# Substitutions in a minibinder against DSCD75

The target is mesenchymal stem cell protein DSCD75, from Acidobacteriota.

Target sequence: MAHINSFVRIPLLALRQRLRPLPRIGVLDEDQVRMRVWPNDIDFNFHLNNSRFLTCMDYGRIHMLAAAGILDLAIRRRWTPLVGSIDIVYRRSLPLWAGFTLSTRTLCWDERWFYTEQIIRSREGLASTAWVKALFQERGSNIAPQSIVDLVQKGAESPPVSASMVAWNDLTREKLNGKQA

Starting binder sequence: SLLDYAMDAYAWFEDQYRENMREVEEADDDDDDDESREVKEREKQELRDAKAFFNATMLAILEDELRRQ

Backbone model:
């Protein structure tokens, strides 16, 4: 299960952040992590399987939140991160032992969601790109993204939510139509 | 302090662990056959394994930091 890995990695990365802080970044700055394909990450075709791309991306978002100062707040205030939707494109396989860079950046936010872009590149080029729509809850209630931004970078404002993100929200709503409890 | 922060991280982890365990217990209880029970037990064991890994890793990080001080 993808969130089992996140629920273990979040507090461990937060502790490591307290011990050896990452250089601080702004909420719209790009964060990068270098990673490698290990034997436990591959499928029987000797390439990084699709679910492990998502696991790497989970780690990258947590790493960005740590660098932005948001992870520390989430731990102390008992915030729960929730991913609402991921749209991922797979362009190239990553073979065993391949080194790659995972880039993560927040594109914008509205009154409900942070919109994040993640890109995996290897020496051979683009391997994958994704858009992630996520939020935090405190005791089951959604936290407005601007409230979080105000705590870690007072005065920062979101870029406009792009037409692409609006369209994506409409598509997600369409998928949920008639299926909600 | 480091200890205070570690306690906050552990408390956060315990909250998530309890919520995940409850979700596994409550999932799809309308079909109580052997396959459903086996899936639930596997998921619970994965959660217990994750807790064991978290505990061991947290201790190792704290011990390493104390040794450096």
């Amino acid at each position: 299960m993808a969130h089992i890995n996140s629920f273990v990695r979040i507090p461990l990365l937060a502790l490591r952040q307290r011990l050896r802080p990452l250089p601080r970044i702004g909420v719209l700055d790009e964060d990068q992590v270098r990673m490698r394909v290990w034997p436990n990450d591959i499928d029987f075709n000797f390439h990084l399987n699709n679910s492990r791309f998502l696991t790497c991306m989970d780690y990258g978002r947590i790493h960005m939140l740590a660098a932005a100062g948001i992870l520390d707040l989430a731990i102390r205030r008992r915030w729960t991160p929730l991913v609402g939707s991921i749209d991922i494109v797979y362009r190239r396989s990553l073979p065993l032992w391949a080194g790659f860079t995972l880039s993560t950046r927040t594109l914008c936010w509205d009154e409900r969601w942070f919109y994040t872009e993640q890109i995996i590149r290897s020496r051979e080029g683009l391997a994958s790109t994704a858009w992630v729509k996520a939020l935090f809850q405190e005791r089951g209630s959604n936290i407005a993204p601007q409230s979080i931004v105000d705590l870690v970078q007072k005065g920062a404002e979101s870029p406009p939510v792009s037409a692409s993100m609006v369209a994506w929200n409409d598509l997600t709503r369409e998928k949920l139509n008639g299926k909600q409890a | 302090s480091l200890l205070d922060y570690a306690m906050d991280a552990y408390a956060w982890f315990e909250d998530q662990y309890r919520e995940n365990m409850r979700e596994v217990e409550e999932a799809d209880d309308d079909d109580d056959d052997d396959e459903s029970r086996e899936v639930k037990e596997r998921e619970k064991q994965e959660l217990r394994d994750a807790k064991a890994f978290f505990n061991a890793t947290m201790l190792a990080i704290l011990e390493d930091e104390l040794r450096r001080q």

All structures and outcomes here come from computed predictions, not from laboratory measurements.

## 1. N20F

The parent, meaning the best design so far, is initially the starting binder. It has no reliable placement on the target, so its N20, in helix 1, has no assignable contacts. Is N20F predicted to outperform it?

Result: No, it underperforms. The mutant also lacks a reliable placement, so contacts cannot explain why an aromatic ring fares worse than the amide.

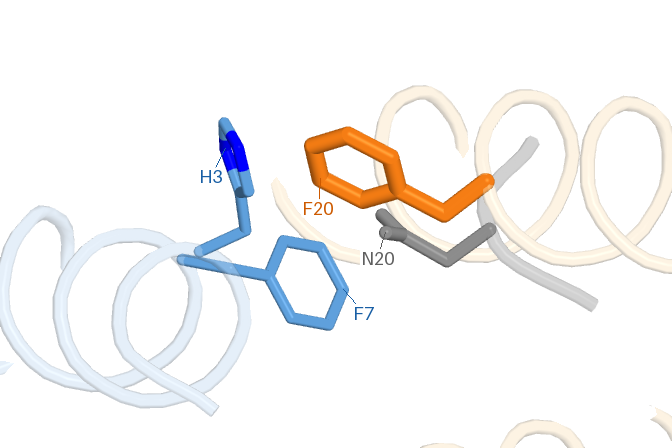
N20F with target H3 and F7; close-ups show the old side chain in gray, the new one in orange and target residues in blue. Here and below, any dashes link polar atoms that lie close in one sampled model; the discussion ignores those that don't recur across predictions.

## 2. E46Q

Binder E46, in helix 2, has no established partner. Would removing its negative charge with E46Q make predicted binding worse or better?

Result: Neither. The binding mode stays uncertain, suggesting that this charge alone is not the obstacle. The parent is kept.

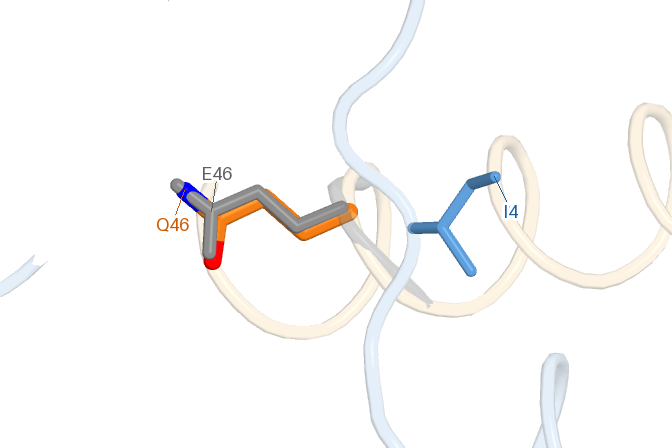
E46Q with target I4.

## 3. Q16F

Q16F replaces a polar helix 1 residue, whose contacts are undefined, with an aromatic one. Is this mutant expected to bind less well than the parent?

Result: Yes, less well. Losing the amide's ability to form hydrogen bonds may matter, but neither complex is certain enough to show it.

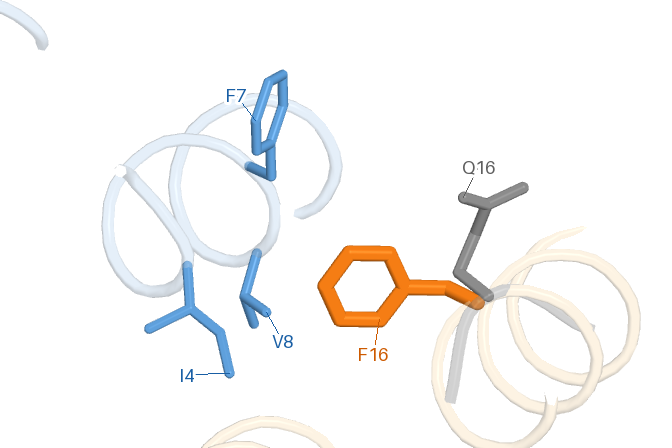
Q16F with target I4, F7 and V8, the old binder superimposed on the new pose.

## 4. Y17F

Binder Y17, in helix 1, also has no dependable contacts. Y17F removes its hydroxyl and keeps the ring. Does the model place this mutant ahead of the parent?

Result: No, the two are on par. F17 grazes target F7, apparently too lightly to make a difference, and the substitution is not carried forward.

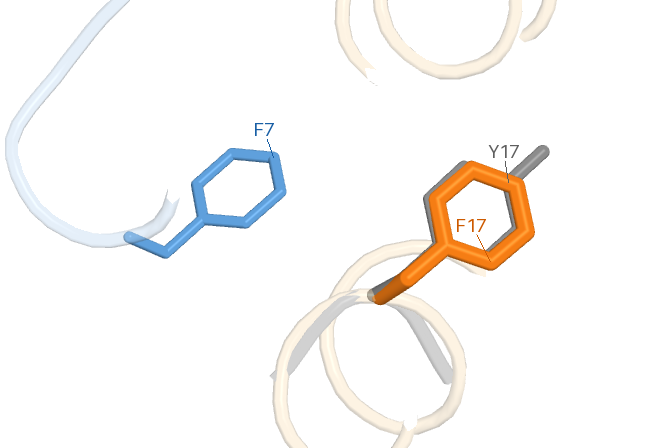
Y17F with target F7.

## 5. Y5D

Binder Y5 lies early in helix 1, with its partners unresolved. Would the short, acidic side chain introduced by Y5D worsen or improve predicted binding?

Result: It worsens it. No convincing complex emerges. The loss of a broad aromatic surface is a possible cause, though no contacts confirm this.

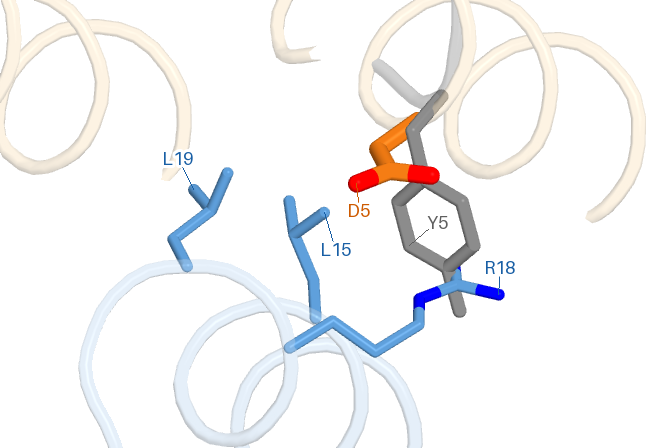
Y5D with target L15, R18 and L19, the old binder superimposed on the new pose.

## 6. N20G

N20G removes the side chain of binder N20, whose contacts remain unknown. Is the mutant predicted to bind less well than the parent?

Result: Yes, less well, and its placement is still uncertain. Glycine makes the backbone more flexible and may loosen helix 1.

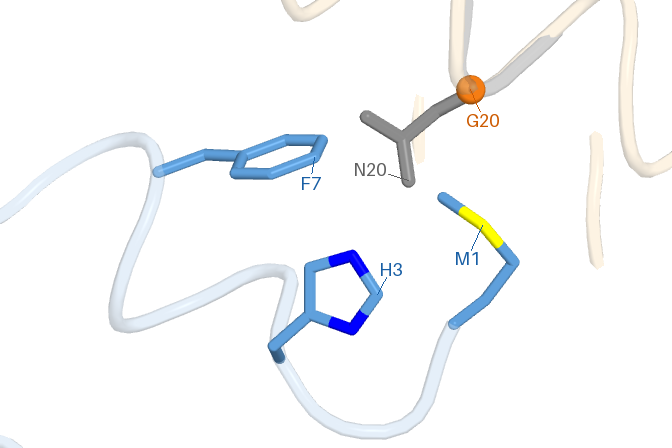
N20G with target M1, H3 and F7.

## 7. A9P

Binder A9 sits within helix 1 and has no defined target contact. Is the proline mutant A9P expected to outperform the parent?

Result: No, it underperforms and finds no clear binding mode. Proline lacks the backbone NH needed for helical hydrogen bonding, so it probably distorts the helix. The starting binder remains the parent.

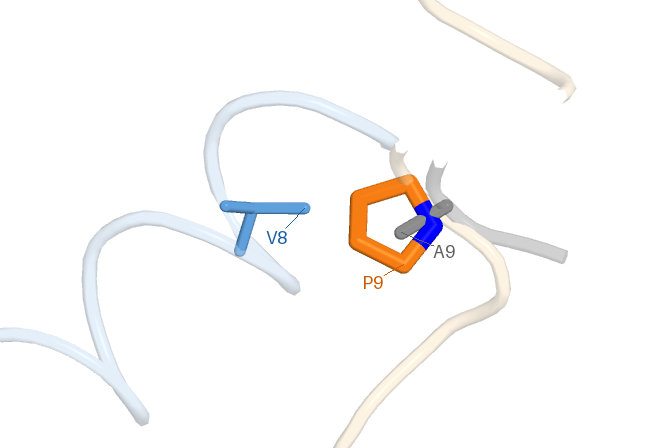
A9P with target V8, the old binder superimposed on the new pose.

## 8. N20R

N20R exchanges the short helix 1 amide, still without known partners, for a long, positively charged side chain. Would predicted binding be worse or better?

Result: Far better, and this mutant becomes the parent. The binder now has a defined placement, with its R20 against target F7. Arginine can lay both its methylene chain and its flat, cationic tip against an aromatic ring. That combination may be what asparagine, glycine and phenylalanine lack.

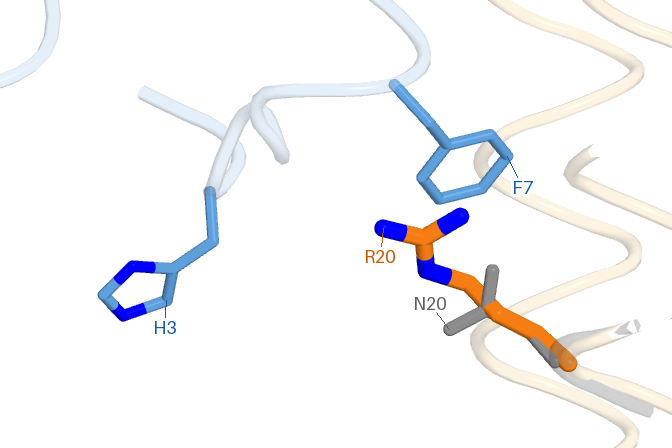
N20R with target H3 and F7.

## 9. R68Y

Binder R68, at the end of helix 2, lies near another positive charge, the target's own R20. R68Y puts a neutral aromatic residue there. Is this mutant expected to bind less well than the parent?

Result: Yes, far less well, and the binder loses its reliable placement. Relieving charge repulsion would ordinarily help, so the contact does not explain the outcome. R68 might instead support its own helix by pairing with nearby acidic residues.

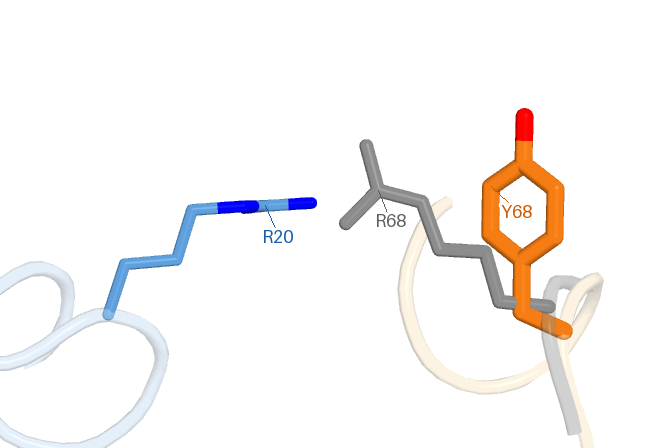
R68Y with target R20.

## 10. R20L

Binder R20 rests against target F7. R20L offers that ring a hydrophobic side chain well suited to helices. Is it predicted to outperform the parent?

Result: No, it falls far behind, and the complex becomes uncertain. Together with the phenylalanine mutant, this suggests that hydrophobicity is not enough at position 20. Arginine's reach, its charge or both seem to matter.

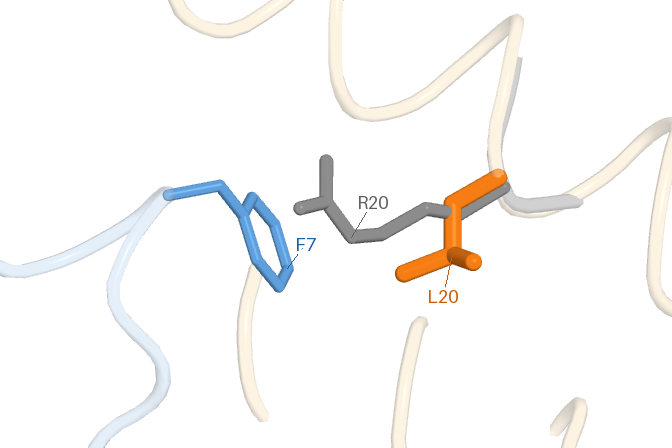
R20L with target F7, the mutant superimposed on the parent's pose.

## 11. R20A

R20A trims the same binder arginine, the neighbor of target F7, to a methyl group. Would that make modelled binding worse or better?

Result: Far worse, with no trustworthy placement left. Alanine is an excellent helix former, so arginine's advantage probably goes beyond stabilizing helix 1.

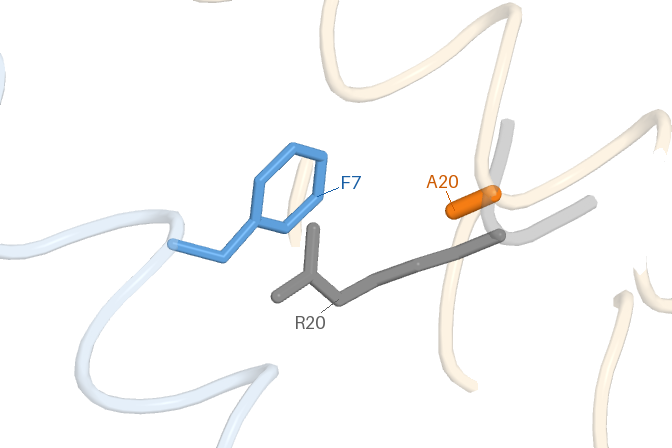
R20A with target F7.

## 12. F13L

Binder F13, in helix 1, nestles against target F7, V8 and P11. F13L keeps the position hydrophobic with a smaller, branched side chain. Is the mutant predicted to bind less well than the parent?

Result: Yes, far less well. The binding mode is no longer clear. Leucine likely cannot span this nonpolar patch as a broad, flat ring does.

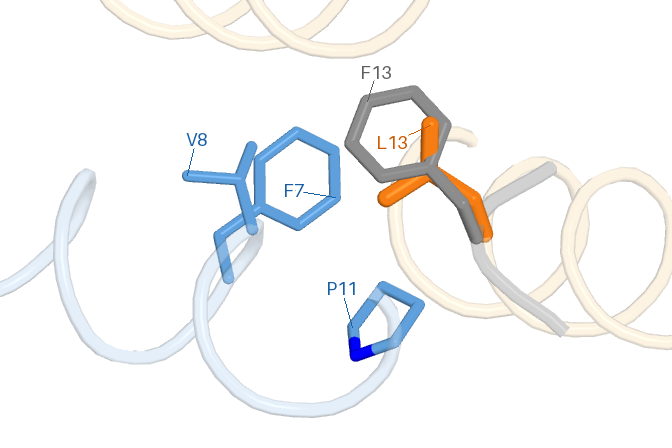
F13L with target F7, V8 and P11.

## 13. L47K

Binder L47 reaches target F7 from helix 2. L47K substitutes a flexible, positively charged side chain. Does the model favor this mutant over the parent?

Result: No, it underperforms by a wide margin and cannot be placed reliably. Lysine may bring a charge into a spot that needs nonpolar packing. A cation near target F7 is evidently not helpful at every position.

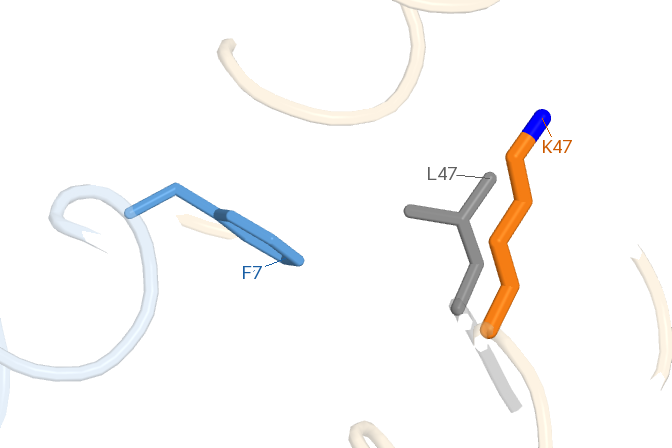
L47K with target F7, the mutant superimposed on the parent's pose.

## 14. T57Q

Binder T57, in helix 2, touches target L12. Would T57Q, which gives it a longer polar side chain, weaken or strengthen predicted binding?

Result: It strengthens it greatly, and T57Q joins N20R in the parent. Q57 still touches target L12, while binder M58 loses its contact with that residue. No new partner accounts for the gain. Glutamine suits helices better than β-branched threonine does, and it may also fit more comfortably against the leucine.

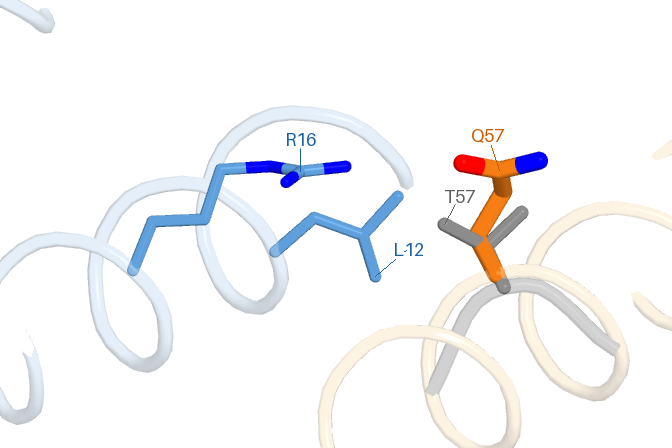
T57Q with target L12 and R16.

## 15. A9V

Binder A9, in helix 1, lies against target P11. A9V enlarges its methyl group to an isopropyl group. Is the mutant expected to bind less well than the parent?

Result: No, it is predicted to bind better, and the substitution is kept. V9 retains the contact with target P11, while binder M58 loses its contact with target L15. Valine probably fills the space beside P11 more fully than alanine, without the backbone disruption expected from A9P.

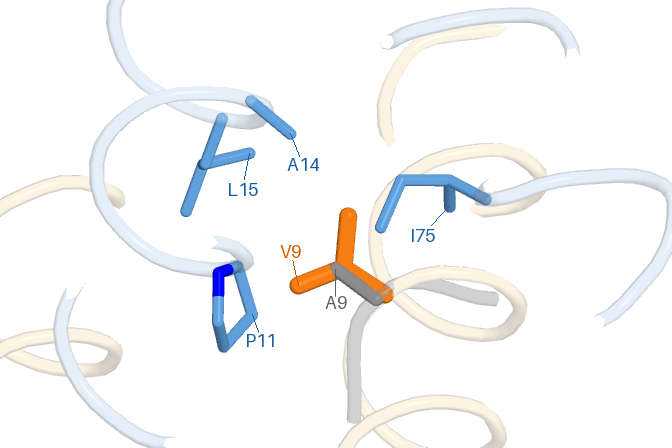
A9V with target P11, A14, L15 and I75.

## What the predictions favor

The best design carries A9V, N20R and T57Q. It ranks far above the starting binder, and its interface is predicted with confidence.

Final binder sequence: SLLDYAMDVYAWFEDQYRERMREVEEADDDDDDDESREVKEREKQELRDAKAFFNAQMLAILEDELRRQ

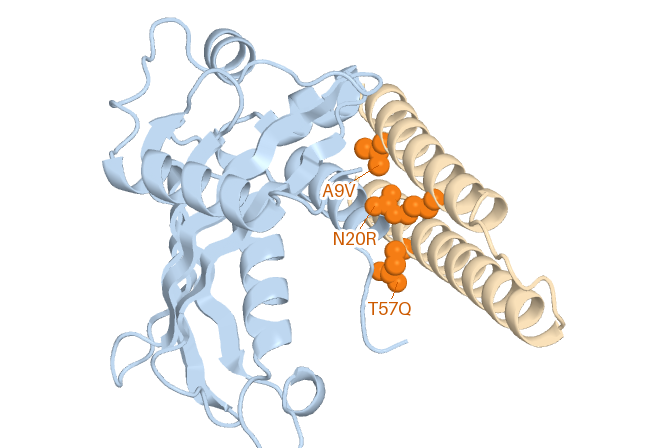
The final complex, with the target in pale blue, the binder in pale orange and the side chains changed by A9V, N20R and T57Q as orange spheres.

The predictions favor a binder that surrounds target F7 and covers the nonpolar helical surface running through V8, P11, L12 and L15. Around F7, they prefer arginine at binder position 20, an aromatic ring at 13 and a hydrophobic leucine at 47. Binder Q16, Y17 and A50 complete this cluster. Farther along, valine at 9 suits target P11, and glutamine at 57 suits target L12.

In the final model, binder Y5 lies against target A14, L15, R18 and I75 and forms a hydrogen bond to D72, while binder Q16 forms one to target T80. These roles argue for keeping tyrosine and glutamine, although both positions were varied only before the binder had a reliable placement.

Other contacts are untested by substitution. Binder W12 meets target F7, I10, P11, I75 and R78 and hydrogen-bonds to the backbone of W79, and binder D15 forms a salt bridge with target R78. Binder L2, F53, F54, I61 and L62 extend the hydrophobic face.

The predictions disfavor small or purely hydrophobic residues at binder position 20, leucine at 13, lysine at 47, aspartate at 5, phenylalanine at 16 and proline at 9. They also favor keeping binder R68 over tyrosine, despite the positive charge beside it on the target.